Changing a nanobody's interface with a KOW domain-containing protein

The target was a KOW domain-containing protein from Burkholderiaceae.

Target sequence: MASKSGDEVKVGDTLIVGFNGGIAQVKALRPYQGQLLELMGEGTQIASFHGTPAEMTLCAKSVFNVA

Starting nanobody, numbered sequentially along the chain: QVQLVESGGGLVQAGGSLRLSCAASGRISSNYAIGWFRQAPGKEREIVGAINNAGGRTYYADSVRGRVTISRDYAQNTVYLQMNSLKPEDTAVYYCAALDPSLITSEEDYIGTSYWGQGTQVTVSS

Folding the sequences together gives this model.
Amino acid sequence: MASKSGDEVKVGDTLIVGFNGGIAQVKALRPYQGQLLELMGEGTQIASFHGTPAEMTLCAKSVFNVA
Amino acid sequence: QVQLVESGGGLVQAGGSLRLSCAASGRISSNYAIGWFRQAPGKEREIVGAINNAGGRTYYADSVRGRVTISRDYAQNTVYLQMNSLKPEDTAVYYCAALDPSLITSEEDYIGTSYWGQGTQVTVSS
């Protein structure tokens, strides 16, 4: 039931996701610096996760469910 | 289950204007954006701009910034691309597509695009 905006997600958070069996724990975060930043919002981050090569862009102010 | 259909393309003289439409026939998640793309013969498809489905934020590529505007009509479930000061270099097939920003981790990689339309031709004569 918990949630965070994408800019508030921290390393170690476990997100409810559409891959890796439905949950993934954040391993690292880096800033999104691509050309769509103004669309996505300041503070947008790219997350990598334990146990999977998948990455996910956490748009600032979008809401993500935290297990 | 979502279809995007482009319309409004045609032949126009350089310096002219044209408005393209992207009509959606279904629900698109509020976390998506609608993007406009174009592809000239022999070139790779490139983004023209995008609008956030929920918040109305926009992005424009440097090659068109100041000459194009993207807007929405929520009642008609339609996104518009208004193009002004058209140049022969703007000649291309124009496409709209839904973007899932959570899948876009590279400046040059639009893996998260889906629901591509068939495109509408824009031809700008000199």
């Amino acid at each position: 039931m918990a949630s965070k905006s994408g800019d508030e997600v921290k390393v170690g958070d476990t997100l409810i996701v559409g891959f890796n069996g439905g949950i993934a724990q954040v391993k690292a975060l880096r800033p999104y610096q691509g050309q769509l930043l103004e669309l996505m919002g300041e503070g947008t981050q790219i997350a990598s996760f334990h146990g999977t090569p998948a990455e996910m862009t956490l748009c600032a102010k979008s809401v993500f469910n935290v297990a | 289950q979502v279809q995007l259909v482009e319309s409004g393309g045609g032949l126009v003289q350089a310096g002219g204007s044209l408005r393209l439409s992207c009509a959606a026939s279904g629900r698109i998640s509020s976390n998506y954006a609608i993007g406009w793309f174009r592809q000239a013969p022999g070139k790779e498809r490139e983004i023209v701009g995008a609008i956030n489905n929920a918040g109305g934020r926009t992005y424009y590529a440097d090659s068109v910034r100041g000459r194009v505007t993207i807007s929405r009509d929520y009642a008609q479930n339609t996104v518009y691309l208004q193009m002004n000061s058209l140049k022969p270099e703007d000649t291309a097939v124009y496409y709209c597509a839904a973007l899932d920003p959570s899948l876009i981790t590279s400046e040059e990689d639009y893996i998260g695009t889906s629901y591509w339309g068939q495109g509408t031709q824009v031809t700008v004569s000199s």

Every structure and outcome here was computed, and no binding was measured.

1. T105Q was predicted to be deleterious. Thr105, in the binder's CDR3, had packed against Ile46 on a target strand, and with glutamine there the complex could not be placed reliably. A longer, more flexible side chain may have been hard to accommodate in this version of the loop. The starting nanobody remained the working design.

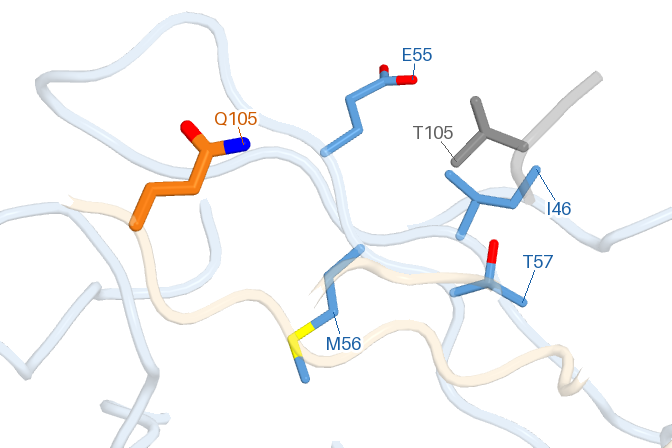
T105Q, overlaid on the earlier pose near target Ile46, Glu55, Met56 and Thr57, with the old side chain gray, the new one orange and target residues blue. Each close-up shows one of several predicted models, with close polar atoms joined by dashes; the description keeps to bonds found in a majority of the models.

2. N52Q+T58M, both in CDR2, was computed to be unfavorable and was dropped. Binder Asn52 had only grazed target Leu39, and Thr58 had grazed target Glu38 and Leu39. Both replacements were larger and no dependable pose emerged, though such faint contacts do little to explain why.

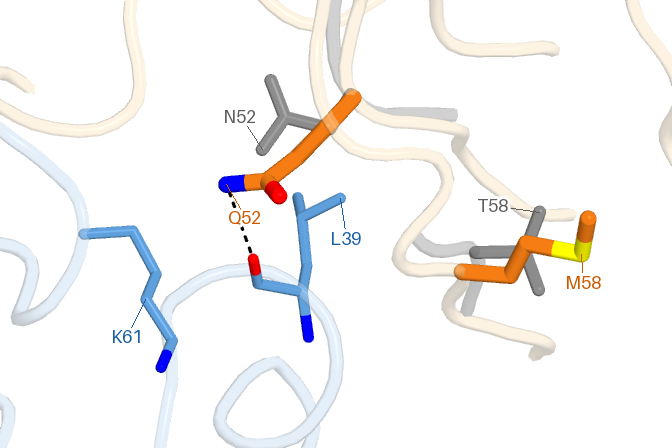
N52Q+T58M with target Leu39 and Lys61.

3. The combination R57T+I104N+T105R+Y110L was predicted to be deleterious. In the working design, Arg57 of CDR2 hydrogen-bonded to the backbone of target Glu38. In CDR3, Ile104 packed on target Leu36 and Met40, Thr105 met target Ile46, and Tyr110 contacted target Gln35 and Leu36. The variant's placement was uncertain. Putting polar groups against hydrophobic residues may have contributed, but no single change could be blamed.

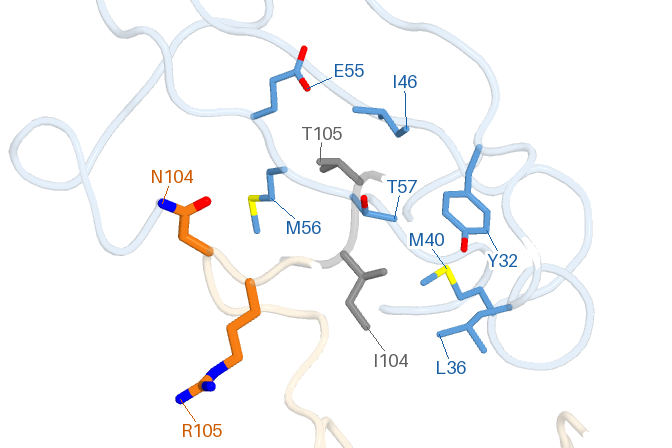
I104N+T105R overlaid on the earlier pose near target Leu36, Met40, Ile46 and Thr57.

4. R57T+I104E was computed to be unfavorable and gave no trustworthy pose. Threonine has little of the reach with which binder Arg57 met the target's Glu38 backbone. Glutamate at 104 brought a charge to where isoleucine had covered target Leu36 and Met40, and burying a charge is usually costly. Either change could have been responsible.

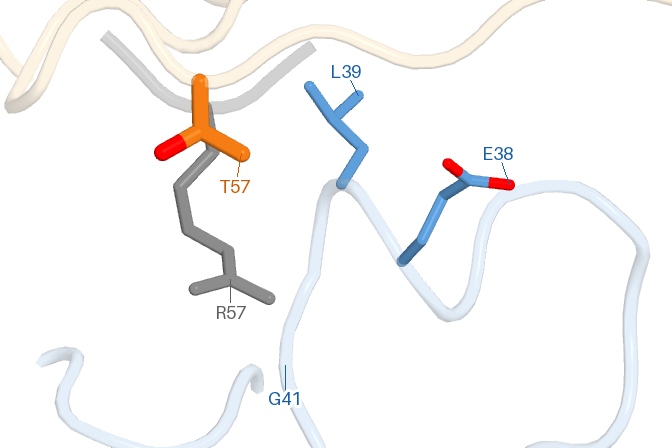
R57T overlaid on the earlier pose beside target Glu38, Leu39 and Gly41.

5. For N31E+I51R, the predicted effect was deleterious. Asn31 in CDR1 had brushed target Ser62, and Ile51 in CDR2 had brushed target Leu39. The variant had no reliable binding geometry, which these marginal contacts do not explain. Residue 51 often points into a nanobody's core, so arginine might have disturbed the binder itself.

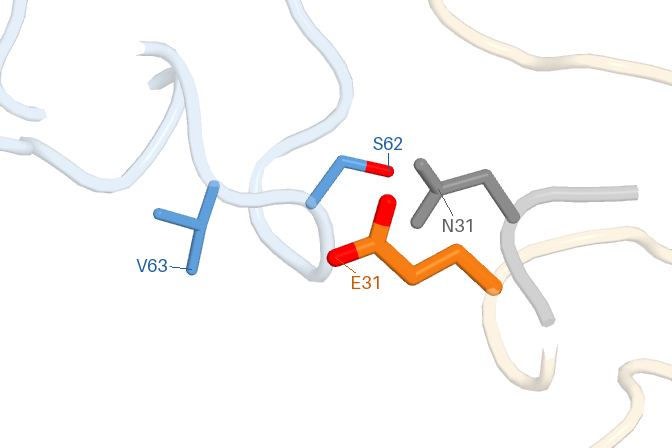
N31E with target Ser62 and Val63.

6. A33Y+Y59R+P101A+T105V was computed to be unfavorable, and its position on the target was unresolved. Tyr59 in CDR2 had hydrogen-bonded to target Gln35 and packed on Gln35, Leu36 and Glu38. In CDR3, Pro101 had rested on target Met40 and Cys59, and Thr105 on Ile46. Ala33 in CDR1 had only skimmed target Leu39. Removing the tyrosine ring was one plausible cost among several.

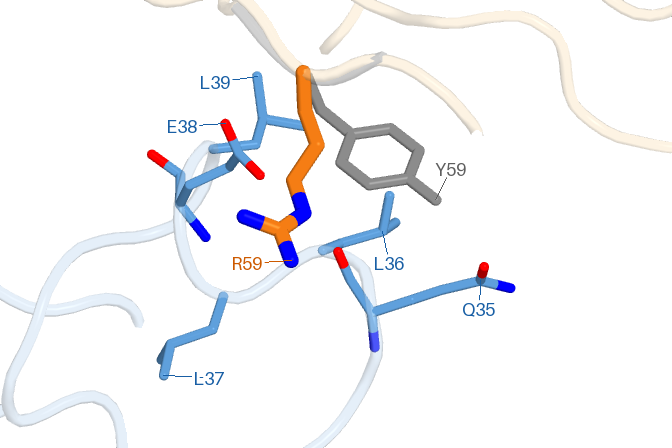
Y59R overlaid on the earlier pose along target Gln35, Leu36, Glu38 and Leu39.

7. On its own, Y59T was predicted to be deleterious. Threonine kept a hydroxyl at this binder position, yet no convincing complex formed. The likely inference is that tyrosine's length and flat ring mattered, letting it lie across target Leu36 and Glu38 while hydrogen-bonding to Gln35.

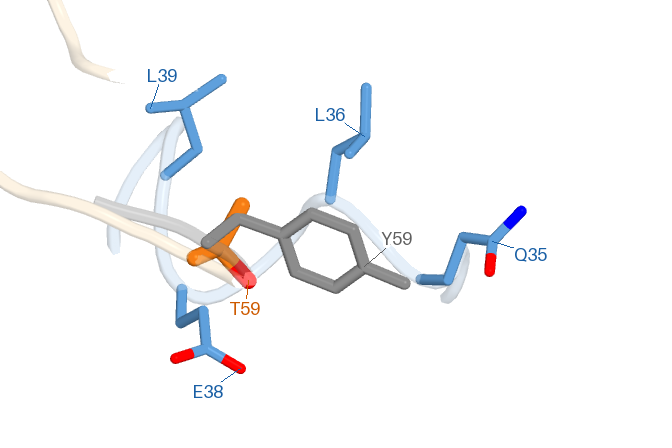
Y59T overlaid on the earlier pose near target Gln35, Leu36, Glu38 and Leu39.

8. I51L+Y59F+P101Y+I104V was computed to be unfavorable and left the pose in doubt. Phenylalanine kept the ring at binder position 59 but lacked the hydroxyl available to target Gln35. In CDR3, a bulky tyrosine replaced the proline on target Met40 and Cys59, while valine offered less surface for Leu36 and Met40. Binder Ile51 had been peripheral. These effects could not be separated.

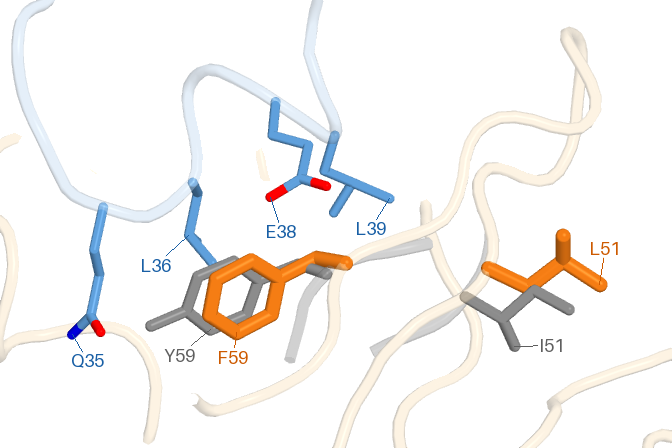
Y59F+I51L with target Gln35, Leu36, Glu38 and Leu39.

9. The single change Y110R was predicted to be deleterious. Binder Tyr110 had hydrogen-bonded to target Gln35 and packed on Leu36, whereas the arginine variant could not be docked with confidence. A charged group may have been a poor neighbor for that leucine. The working design was still the starting nanobody.

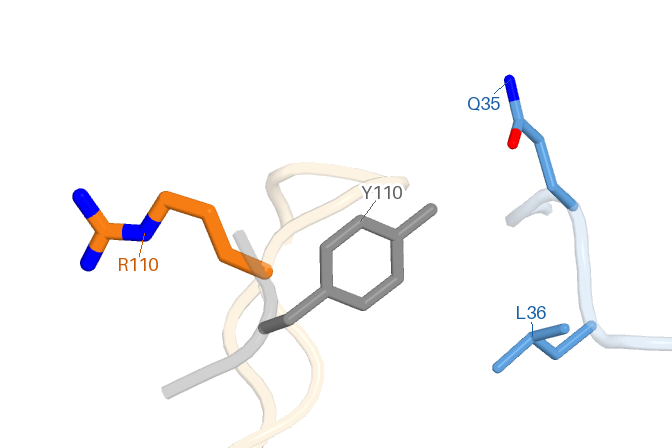
Y110R with target Gln35 and Leu36.

10. L99F was predicted to be strongly beneficial and entered the working design. Leu99 in CDR3 had made no consistent contact, but phenylalanine packed on target Leu36, suggesting that the larger ring reached hydrophobic surface that leucine could not. The gain came even though binder Ala50 loosened from target Leu39, and Pro101 from Met40 and Cys59. Binder Arg57 now hydrogen-bonded to the backbone of target Leu39.

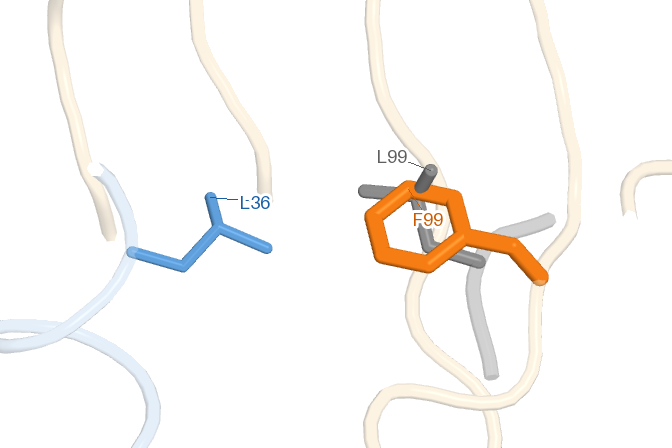
L99F with target Leu36.

11. R57K+Y59S+I104L+T105R was computed to be highly unfavorable and was discarded. Binder Lys57 lacked arginine's hydrogen bond to target Leu39 and sat close to the like charge of target Lys61. Ser59 hydrogen-bonded to the target backbone at Leu36, Glu38 and Leu39 but gave up packing on Gln35 and Glu38. Leu104 still bonded through its backbone to target Thr57, while Arg105 scarcely reached target Ile46. Binder Ser102 also lost its hold on target Met56 and Thr57. The new contacts, here and elsewhere, apparently did not offset these losses.

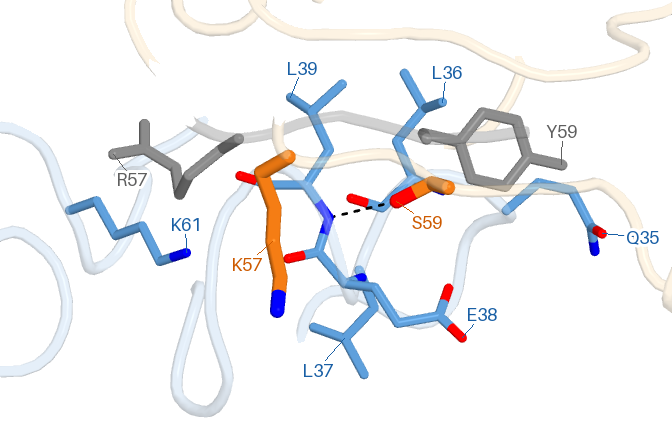
Y59S+R57K with target Gln35, Leu36, Glu38, Leu39 and Lys61.

12. The pair S102R+T105Q was predicted to be strongly deleterious, with no credible pose. In the working design, Ser102 packed on target Met56 and paired backbone to backbone with target Thr57, while Thr105 lay on target Ile46. Lengthening both CDR3 side chains together may have crowded this strand region, but neither change could be singled out.

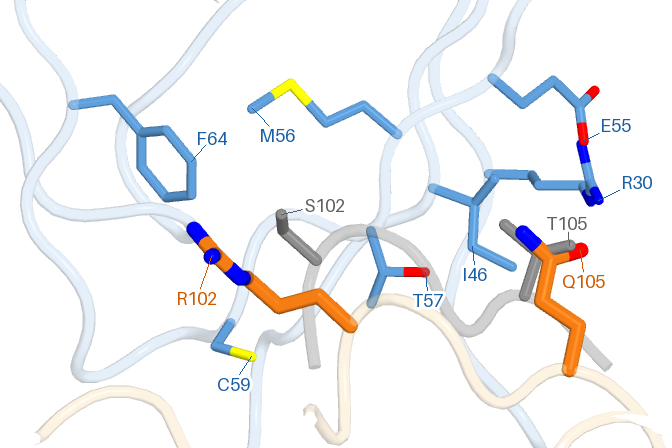
S102R+T105Q with target Ile46, Glu55, Met56, Thr57 and Phe64.

13. A50I+R57D+S102H+Y110H was computed to be highly unfavorable and could not be positioned reliably. Aspartate reversed the charge and shortened the reach of binder Arg57, which had packed on target Leu39 and Lys61. Histidines replaced the serine beside target Met56 and the tyrosine beside Gln35 and Leu36. Ala50 in CDR2 had hardly met target Leu39. Repulsion between binder Asp57 and target Glu38 was one possible cause.

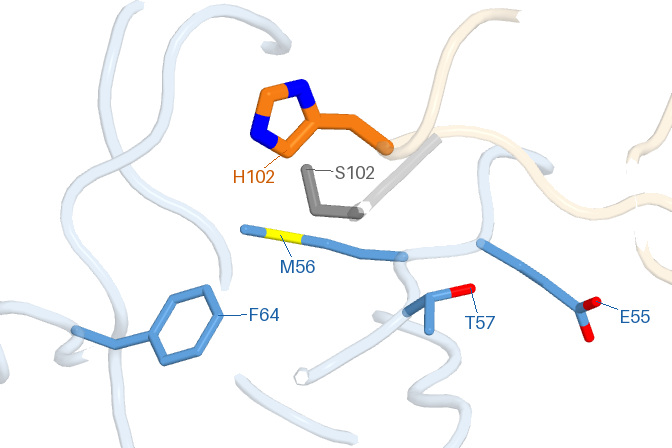
S102H with target Glu55, Met56, Thr57 and Phe64.

14. P101L+S102R was predicted to be strongly beneficial, and both changes joined L99F in the working design. Where binder Pro101 had only grazed the target, leucine packed on Leu39, Met40 and Cys59. Arg102 kept the backbone pairing with target Thr57 and extended its packing from Met56 to Phe64, as arginine's long stem and flat tip can. Binder Ala33 and Asn52 settled against target Leu39, with Asn52 hydrogen-bonding to its backbone as Arg57 stopped doing so. Since S102R had also appeared in trial 12, its value probably depended on the accompanying change.

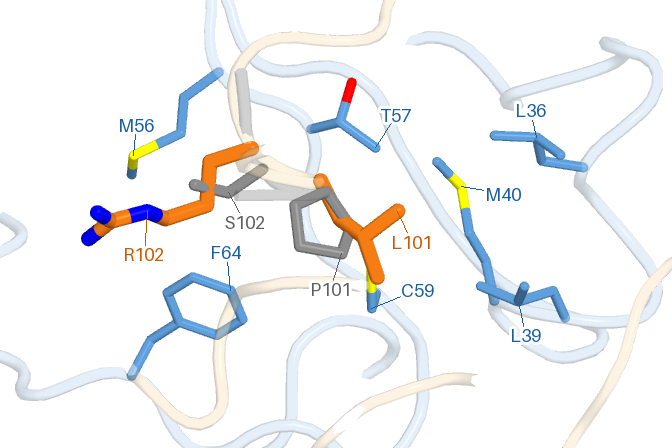
S102R+P101L with target Leu39, Met40, Met56, Thr57, Cys59 and Phe64.

15. A50F+A54G+T105Q+Y110V was computed to be favorable, and the whole set was carried forward. Binder Phe50 packed on target Leu36 and Leu39, where alanine had barely reached Leu39. Gln105 kept the Ile46 contact, added packing on target Glu55 and hydrogen-bonded to target Thr57. Val110 gave up tyrosine's bond to target Gln35 and only brushed Leu36, and position 54 in CDR2 still made no stable contact. Binder Arg57 gained target Gly41, while Ala33 and Leu101 lost their packing on target Leu39. No change could be credited alone, but glutamine at 105, unfavorable in trial 1, was at least tolerated in this setting.

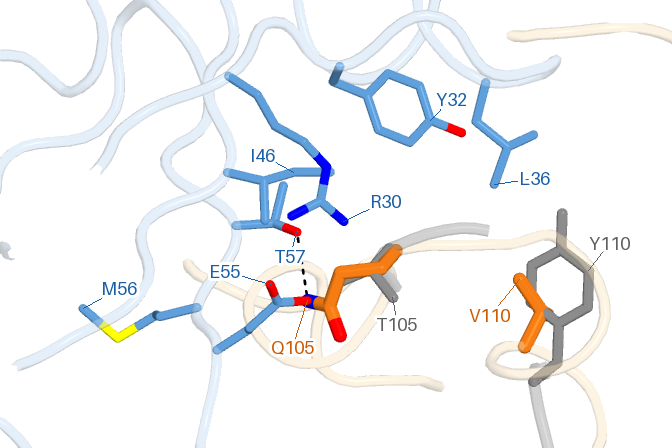
T105Q+Y110V with target Leu36, Ile46, Glu55 and Thr57.

16. F50L+L101F was predicted to be deleterious and was not kept. Binder Leu50 still packed on target Leu39 but no longer on Leu36. Phe101 added target Leu39 to its Met40 and Cys59 contacts, while binder Arg57 lost target Gly41. The ring may have been more useful at 50, where it spanned both leucines, although the changes were not tried separately.

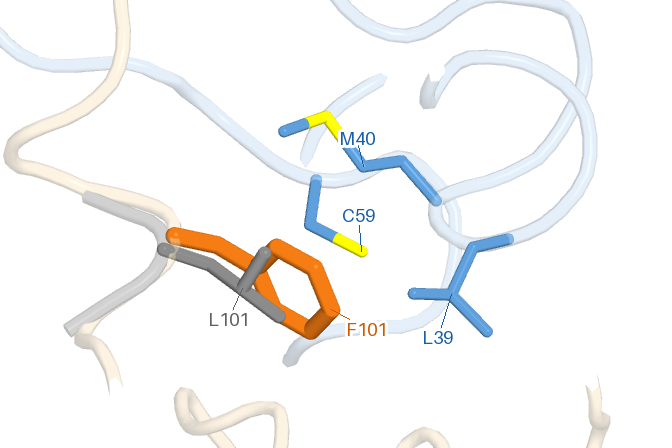
L101F with target Leu39, Met40 and Cys59.

The best design overall came from trial 15 and carried A50F+A54G+L99F+P101L+S102R+T105Q+Y110V. It was computed to be far more favorable than the starting nanobody, with a confidently predicted interface.

Final sequence: QVQLVESGGGLVQAGGSLRLSCAASGRISSNYAIGWFRQAPGKEREIVGFINNGGGRTYYADSVRGRVTISRDYAQNTVYLQMNSLKPEDTAVYYCAAFDLRLIQSEEDVIGTSYWGQGTQVTVSS

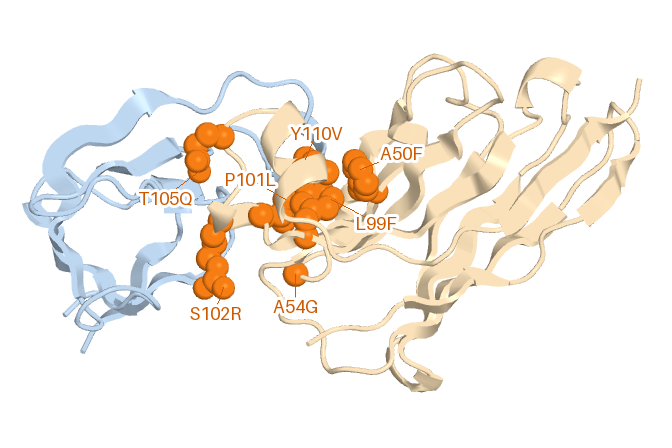
The whole final complex, with the target pale blue, the binder pale orange and side chains that differ from the start as orange spheres.

On this target, the predictions favored hydrophobic coverage of Leu36, Leu39, Met40 and Cys59, supplied by binder Phe50, Leu101 and Ile104. Phenylalanine at binder position 99 gave the only gain traceable to a single change, although it was not among the final design's main contacts. Around that patch, the favored binder residues were Tyr59 for packing and hydrogen bonding at target Gln35, Asn52 for the Leu39 backbone, Arg57 for packing on Leu39 and Gly41, and framework Arg65 for a salt bridge with Glu38.

Along the target's strands, the predictions favored a CDR3 whose backbone at 102 and 104 bonded to Thr57. Long side chains suited the final loop, with binder Arg102 on target Met56 and Phe64, and Gln105 on target Ile46, Glu55 and Thr57, though both also appeared in unfavorable variants.

The predictions argued against shrinking binder Tyr59 to threonine or putting arginine at 110. Less directly, since these came only in combinations, they discouraged replacing Arg57, making position 104 polar or charged, and trading away the ring at 50.